# Tuning a nanobody against a DUF1858 protein

The starting design was a 121-residue nanobody set against a mostly helical face of its target, a DUF1858 domain-containing protein from Bacillota. Every structure and binding effect described here was predicted by computation, and none was measured.

The target sequence: MDQIIIASNTSVYELVNKYPQILEIMVDLGFKDIVKPGILQTMGKVMTLEKGAKMKKIAWEEIVNKFEAKGFSIV

The starting nanobody: QVQLVESGGGLVQAGGSLRLSCAASGRTDSILDMGWFRQAPGKEREFVAVVNVILGITDYAHSVKGRFTISRDNAKNTVYLQMNSLKPEDTAVYYCAVLLLGSTSGEFKYWGQGTQVTVSS

Predicted complex (target, then binder):
Amino acid sequence: MDQIIIASNTSVYELVNKYPQILEIMVDLGFKDIVKPGILQTMGKVMTLEKGAKMKKIAWEEIVNKFEAKGFSIV
Amino acid sequence: QVQLVESGGGLVQAGGSLRLSCAASGRTDSILDMGWFRQAPGKEREFVAVVNVILGITDYAHSVKGRFTISRDNAKNTVYLQMNSLKPEDTAVYYCAVLLLGSTSGEFKYWGQGTQVTVSS
Repeated sequence: MDQIIIASNTSVYELVNKYPQILEIMVDLGFKDIVKPGILQTMGKVMTLEKGAKMKKIAWEEIVNKFEAKGFSIV
Repeated sequence: QVQLVESGGGLVQAGGSLRLSCAASGRTDSILDMGWFRQAPGKEREFVAVVNVILGITDYAHSVKGRFTISRDNAKNTVYLQMNSLKPEDTAVYYCAVLLLGSTSGEFKYWGQGTQVTVSS
């Protein structure tokens, strides 16, 4: 099964709009505010996976592993 | 492109219950959030409850928390508002609204025409 390639510097807004299943991955990683109405369309436009990892102090490897388990390769 | 039809409003005594329904039709596969808002005479429209369609996560206005429950029937694109322990202050027109995936503003863009809820003392 081929993995979907996503860039680490793509906004969360763009990622979720293109791949709605990413919303579940984000919540599982601890980014629960993303489901609040309006947050995806505001904060999500300037947020990236790299920035989110730094803000939440989540190891980059944990993010990569969670995304790969769901069929996404981060570059 | 999304049409919303509310039902279930009416007159009820304080302490009573009502269940509102909102049926969505049209381009429903793009719905991200479905919610309920209300507007009492002389007041601005206010948020009541919302459910995220993808994950089923809900949120409520403080004034209704513990008394109202939003739920969704995934197969029918229908959202419900179960309203218990009703108070005269809950008297309002209740509106169903949706926020679509891909929205650039984060504002609820599609609205029903509303259903009246009147709670007598």

Residues are numbered sequentially along each chain, not by an antibody scheme.

The nanobody's CDR2 loop supplied a hydrophobic patch. Its Ile54 lay against target Leu23, its Leu55 against target Leu23, Glu24 and Val27, and its Ile57 against target Val35. Val50 of CDR2 joined Leu99 and Phe108 of CDR3 around Pro37, which sits in a target loop.

Elsewhere in CDR3, Leu101 rested on target Asn17 and Pro20. The loop also made backbone hydrogen bonds: Gly102 to target Tyr13 and Asn17, Ser103 to target Tyr13, and Thr104 to target Lys45. This design was the first lead, and each round compared a nanobody mutation with the current lead.

## Round 1: Thr104 to Arg

Modeling suggested that Thr104 to Arg, in CDR3, greatly loosened binding. Threonine had made a backbone hydrogen bond to target Lys45, but the arginine variant could not be placed reliably on the target. A charged side chain may be hard to accommodate here. The starting design remained the lead.

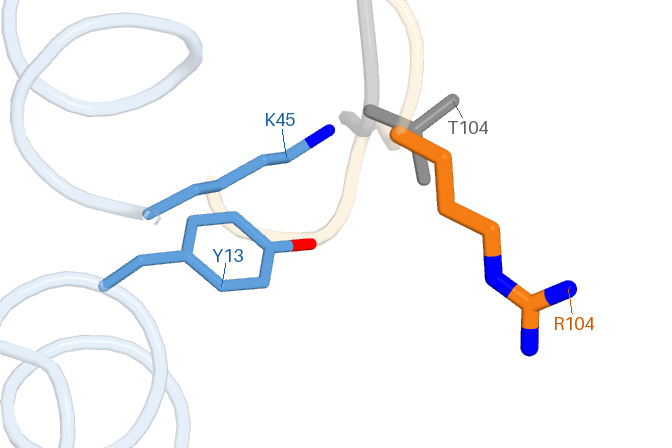
Thr104 to Arg beside target Tyr13 and Lys45, with the old side chain in gray, the new one in orange and target residues in blue. The close-ups each come from a single predicted structure, whose polar contacts are dashed; some don't hold up in repeat predictions, and the text doesn't count them.

## Round 2: Gly106 to Pro

The short version for Gly106 to Pro: likely better binding. This CDR3 glycine had only grazed target Gly38 and Gln41, whereas proline settled against both and reached Thr42. In CDR1, Asp33 also gained contact with target Pro37.

Proline adds a compact nonpolar ring and restricts the backbone, so it may have both filled space and steadied the loop. The variant became the current lead.

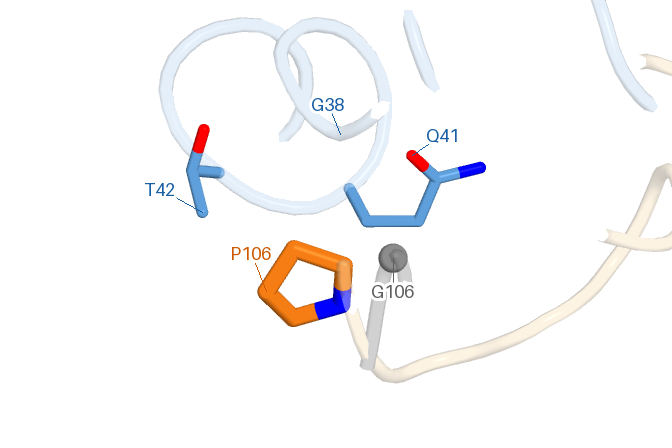
Gly106 to Pro with target Gly38, Gln41 and Thr42.

## Round 3: Thr104 to Glu

The thing to know about Thr104 to Glu is that it sharply weakened the predicted interaction. The lead had a backbone hydrogen bond from this position to target Lys45, while the variant gave no trustworthy complex.

Glutamate might seem a natural partner for lysine, but both charges had now fared badly, so repulsion from the lysine could not explain both results. Threonine stayed.

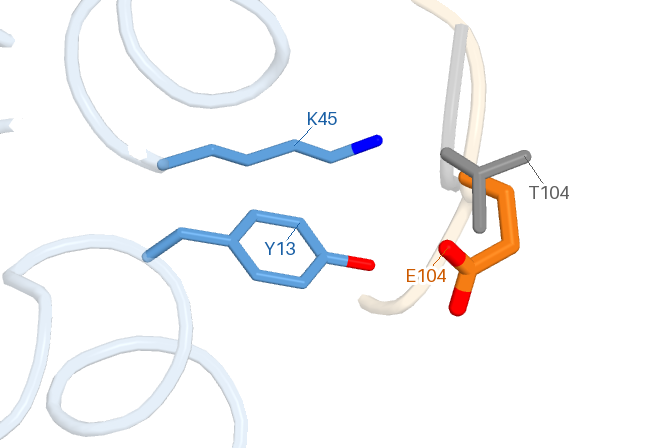
Thr104 to Glu with target Tyr13 and Lys45.

## Round 4: Ile57 to Leu

Ile57 to Leu, in CDR2, was expected to lower affinity. Both side chains lay against target Val35, so the contacts did not explain the loss. Isoleucine branches closer to the backbone than leucine, and that shape may have fitted the helix better. The lead kept Ile57.

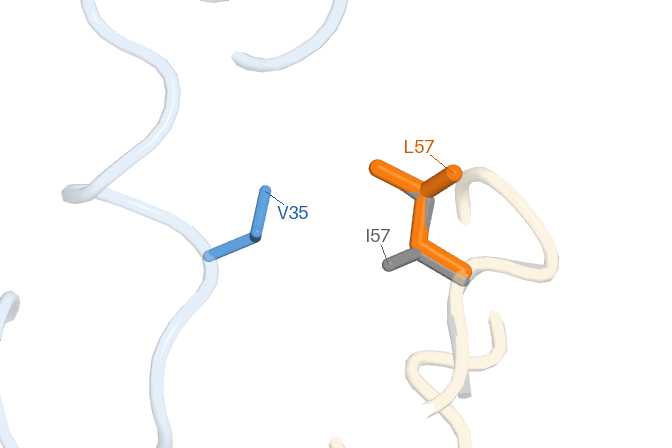
Ile57 to Leu next to target Val35.

## Round 5: Phe108 to Leu

Think of Phe108 to Leu as a major downgrade to predicted binding. The CDR3 phenylalanine had rested on target Pro37, and with leucine the nanobody's position became uncertain. Aromatic rings often stack well against proline, and a smaller aliphatic group probably could not replace that flat face. The mutation was dropped.

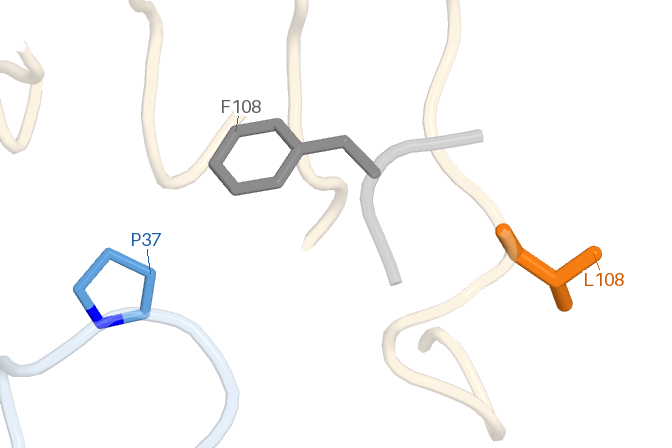
Phe108 to Leu near target Pro37, with the variant laid onto the earlier design's pose.

## Round 6: Asn52 to Leu

What Asn52 to Leu produced was much weaker predicted binding. This CDR2 asparagine had only brushed target Leu23 and Val35, yet replacing it left no dependable binding arrangement. Its small polar side chain may have supported the loop's shape in a way leucine could not. Asn52 was retained.

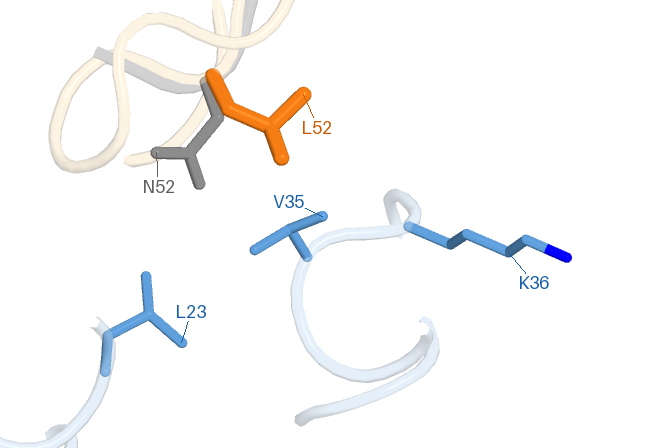
Asn52 to Leu near target Leu23, Val35 and Lys36, with the variant superimposed on the earlier design's pose.

## Round 7: Ile54 to Tyr

The modeled complex suggested that Ile54 to Tyr bound far more loosely than the current lead. Tyrosine kept this CDR2 position's contact with target Leu23 and added Pro20, so the contacts alone did not account for the drop. The helical surface may favor isoleucine's particular shape over a longer reach. The lead was unchanged.

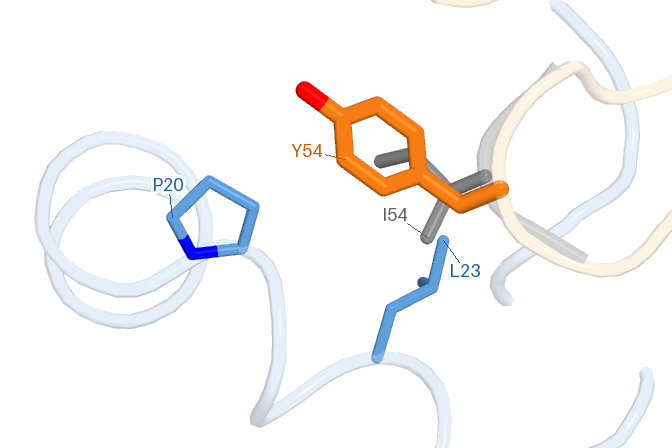
Ile54 to Tyr with target Pro20 and Leu23.

## Round 8: Leu55 to Val

In short, Leu55 to Val meant better predicted binding. Valine still met target Leu23 and Glu24, but exchanged leucine's contact with Val27 for one with Val35. The nanobody's Ile57 then picked up target Val27.

The shorter side chain plausibly let these CDR2 neighbors share the hydrophobic surface more snugly. The current lead now carried both Val55 and Pro106.

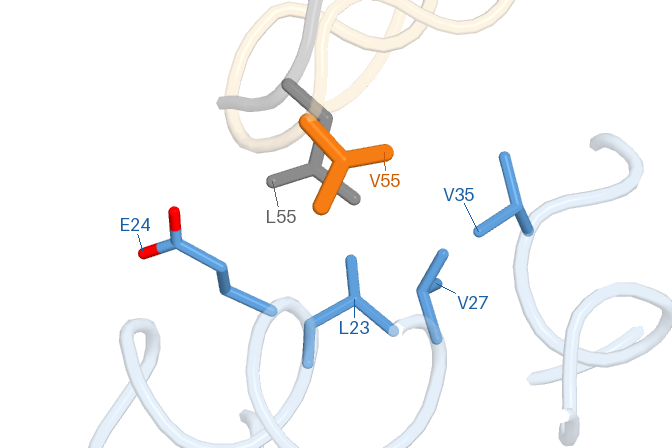
Leu55 to Val among target Leu23, Glu24, Val27 and Val35.

## Round 9: Pro106 to Arg

The main point about Pro106 to Arg is that it severely weakened the computed interaction. Proline had covered target Gly38, Gln41 and Thr42, while arginine held only Gly38. The nanobody's Asp33 also lost target Pro37.

That Asp33 contact had now arrived and departed with proline, suggesting that the ring helped seat the nanobody beyond its own patch. Pro106 stayed.

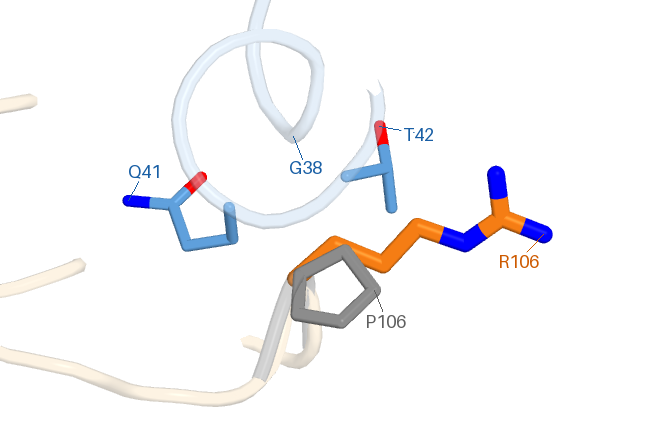
Pro106 to Arg with target Gly38, Gln41 and Thr42.

## Round 10: Ser103 to Leu

Ser103 to Leu, in CDR3, was expected to reduce affinity. The backbone hydrogen bond to target Tyr13 survived, leaving no obvious cause among the contacts. Leucine may have added greasy surface without finding a partner to bury it against. The lead kept serine.

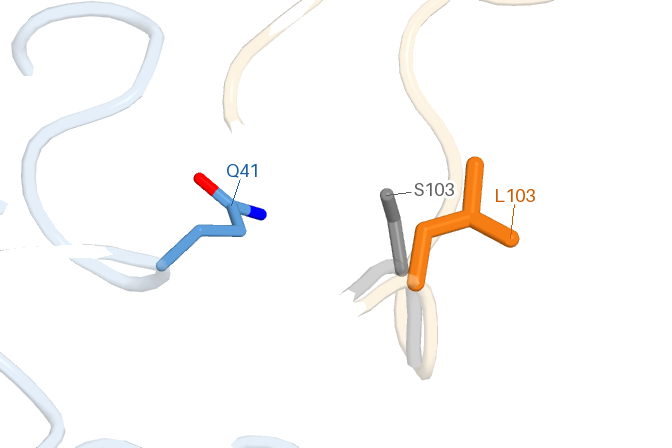
Ser103 to Leu near target Gln41.

## Round 11: Leu99 to Tyr

Leu99 to Tyr amounted to a steep downgrade in modeled binding. In the current lead, this CDR3 leucine made only glancing contact with target Gly38 and Gln41. With tyrosine, no convincing complex emerged. The larger, rigid ring may have crowded the interface or disturbed the loop, and it was not carried forward.

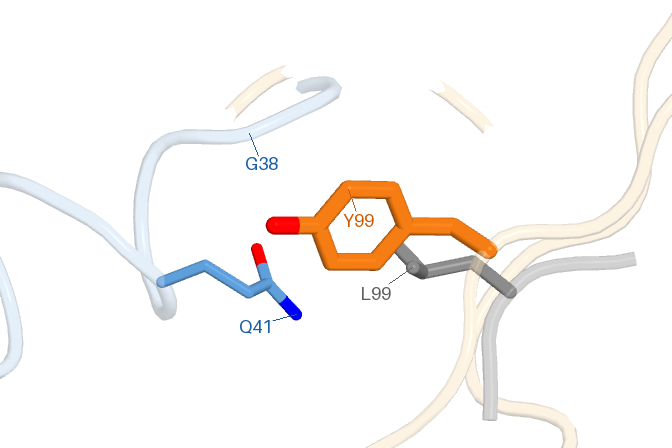
Leu99 to Tyr with target Gly38 and Gln41.

## Round 12: Asp33 to Leu

Asp33 to Leu yielded far weaker predicted binding. The CDR1 aspartate had sat against target Pro37, and the leucine variant had no well-defined placement. A hydrophobic residue can look attractive beside proline, but aspartate's short reach or its polar chemistry seems to have mattered more. Asp33 remained.

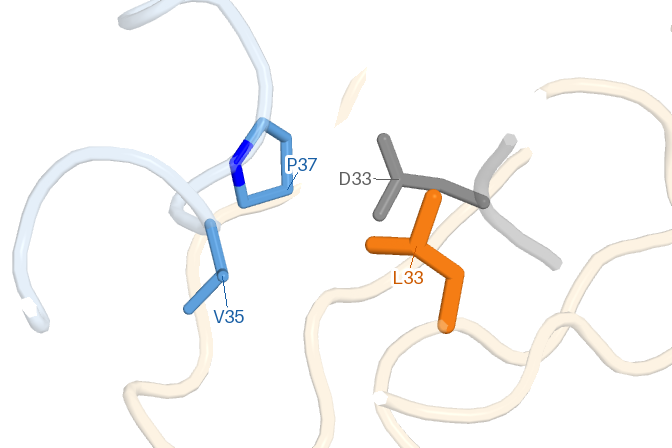
Asp33 to Leu beside target Val35 and Pro37.

## Round 13: Ile54 to Leu

The modeled complex indicated that Ile54 to Leu loosened binding. Leucine kept target Leu23 and added Pro20, while the nanobody's Leu101 gained target Val16.

As with tyrosine, wider contact came with a poorer result, though the penalty was smaller. Both replacements lack isoleucine's branch next to the backbone, which may be important to the fit. The lead held on to Ile54.

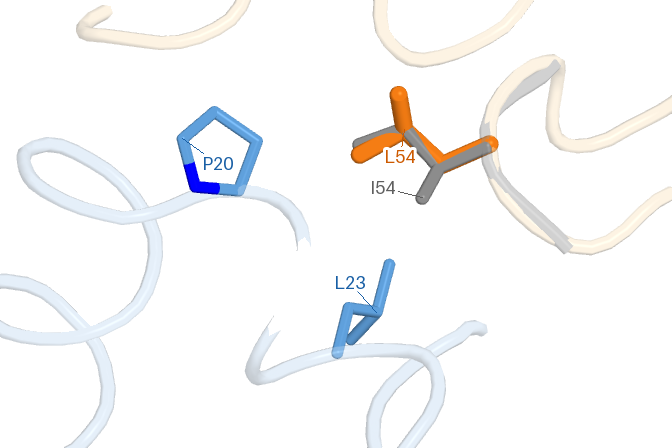
Ile54 to Leu with target Pro20 and Leu23.

## Round 14: Asp33 to Arg

Asp33 to Arg was expected to cut affinity heavily. Where aspartate had met target Pro37, arginine brought a much longer side chain and the opposite charge, and the complex could no longer be modeled with confidence. Since neutral leucine had also done badly, the likeliest common cause was the loss of a short, acidic residue. The lead did not change.

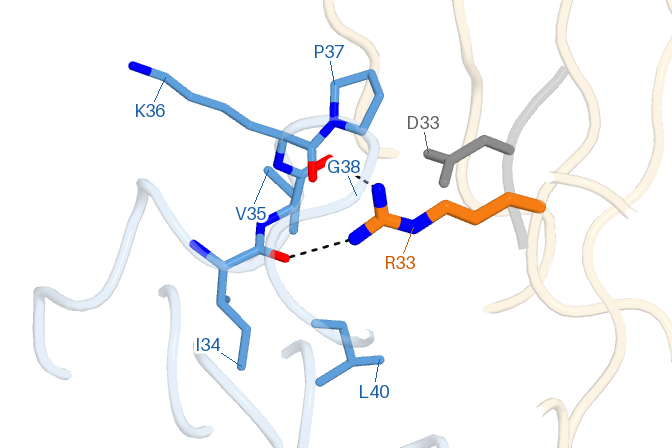
Asp33 to Arg with target Ile34, Val35, Lys36, Pro37, Gly38 and Leu40.

## Round 15: Phe108 to Gly

Think of Phe108 to Gly as a large step down in predicted binding. Glycine removed the whole side chain that had leaned on target Pro37, and no reliable arrangement remained. Together with the leucine result, this pointed to a need for the aromatic ring, whether for meeting the target or for bracing CDR3. Phe108 was kept.

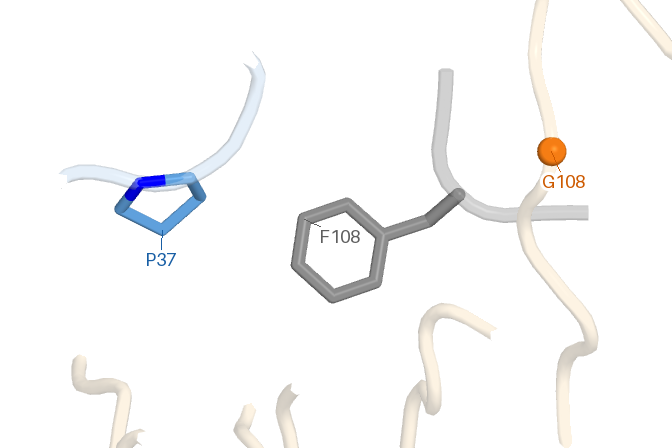
Phe108 to Gly near target Pro37, with the variant overlaid on the earlier design's pose.

## Round 16: Ser105 to Ala

The short version for Ser105 to Ala: likely no real change in binding. Serine and alanine each just skimmed target Gln41, so the hydroxyl at this CDR3 position appeared to contribute little. With no clear gain, the lead retained serine.

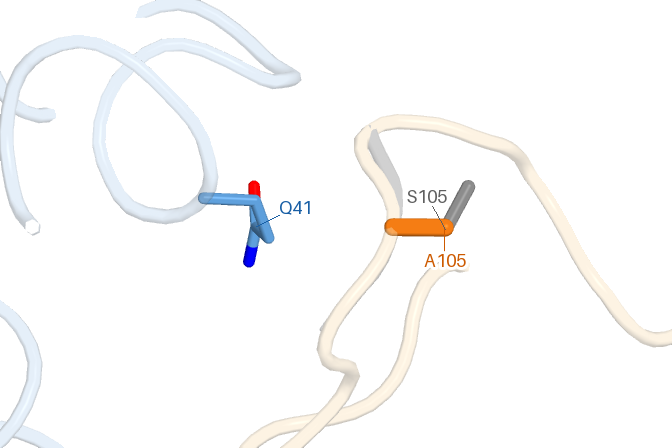
Ser105 to Ala beside target Gln41.

## Round 17: Asn52 to Tyr

The thing to know about Asn52 to Tyr is that it greatly weakened the modeled interaction. Asparagine's light touch on target Leu23 and Val35 gave way to an uncertain complex, as it had with leucine. Both replacements were bulkier and more hydrophobic, which suggested a tight space or a structural role for the amide. Asparagine stayed.

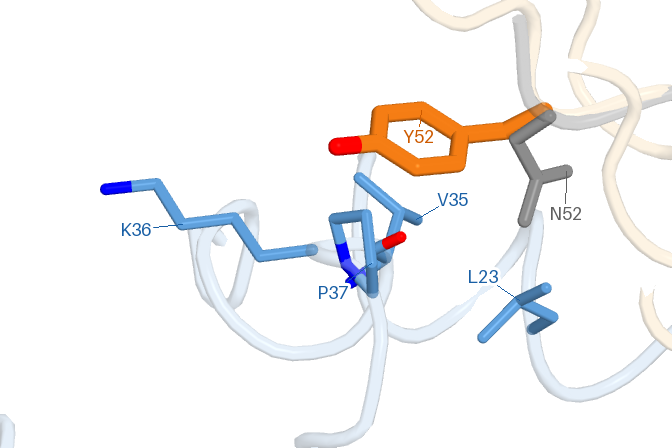
Asn52 to Tyr with target Leu23, Val35, Lys36 and Pro37.

## Round 18: Thr104 to Tyr

What Thr104 to Tyr produced was essentially unaltered predicted binding. Tyrosine preserved the backbone hydrogen bond to target Lys45 and also lay against that residue, without a clear benefit.

Because a large neutral ring was tolerated, the trouble with arginine and glutamate probably came from charge more than size. The lead kept threonine.

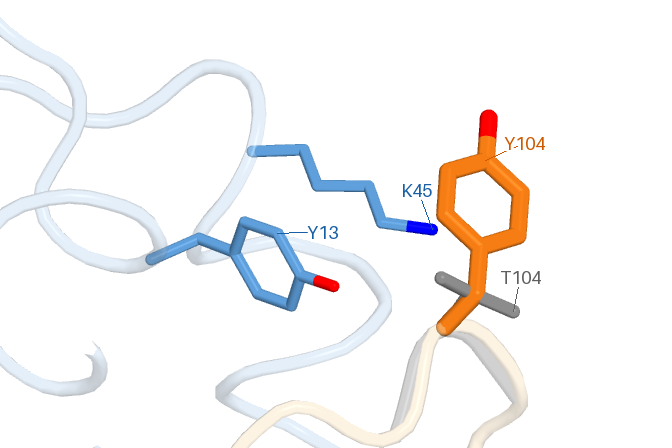
Thr104 to Tyr with target Tyr13 and Lys45.

## The final design: Leu55 to Val and Gly106 to Pro

The best variant in the series combined Leu55 to Val with Gly106 to Pro. It ranked far above the start in predicted binding, and its interface was modeled with confidence.

The final sequence: QVQLVESGGGLVQAGGSLRLSCAASGRTDSILDMGWFRQAPGKEREFVAVVNVIVGITDYAHSVKGRFTISRDNAKNTVYLQMNSLKPEDTAVYYCAVLLLGSTSPEFKYWGQGTQVTVSS

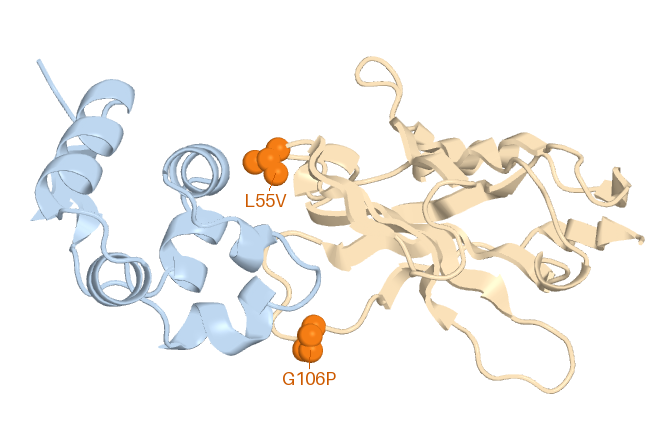
The whole final complex, with the target in pale blue, the nanobody in pale orange and the changed side chains, Val55 and Pro106, as orange spheres.

## What this target wants from a binder

Around target Pro37, the predictions favored an aromatic Phe108 and a short, acidic Asp33, alongside Val50, which was never varied. They also favored a rigid proline at nanobody position 106, fitted against target Gly38, Gln41 and Thr42.

On the helical patch formed by target Leu23, Glu24, Val27 and Val35, they preferred hydrophobic side chains that branch close to the backbone: the nanobody's Ile54, Val55 and Ile57. Leucine ranked lower at all three positions, even where it reached more of the target.

CDR3 residues 102 to 104 held target Tyr13, Asn17 and Lys45 through backbone hydrogen bonds, while the unvaried Leu101 covered target Pro20. In this loop, the predictions preferred serine to leucine at 103, accepted neutral threonine or tyrosine at 104, and allowed serine or alanine at 105.

They argued against a charge at nanobody position 104, tyrosine at 54, and bulkier replacements for Asn52 or Leu99. Those last two residues hardly met the target in the final design, a reminder that light contact does not make a position free to change.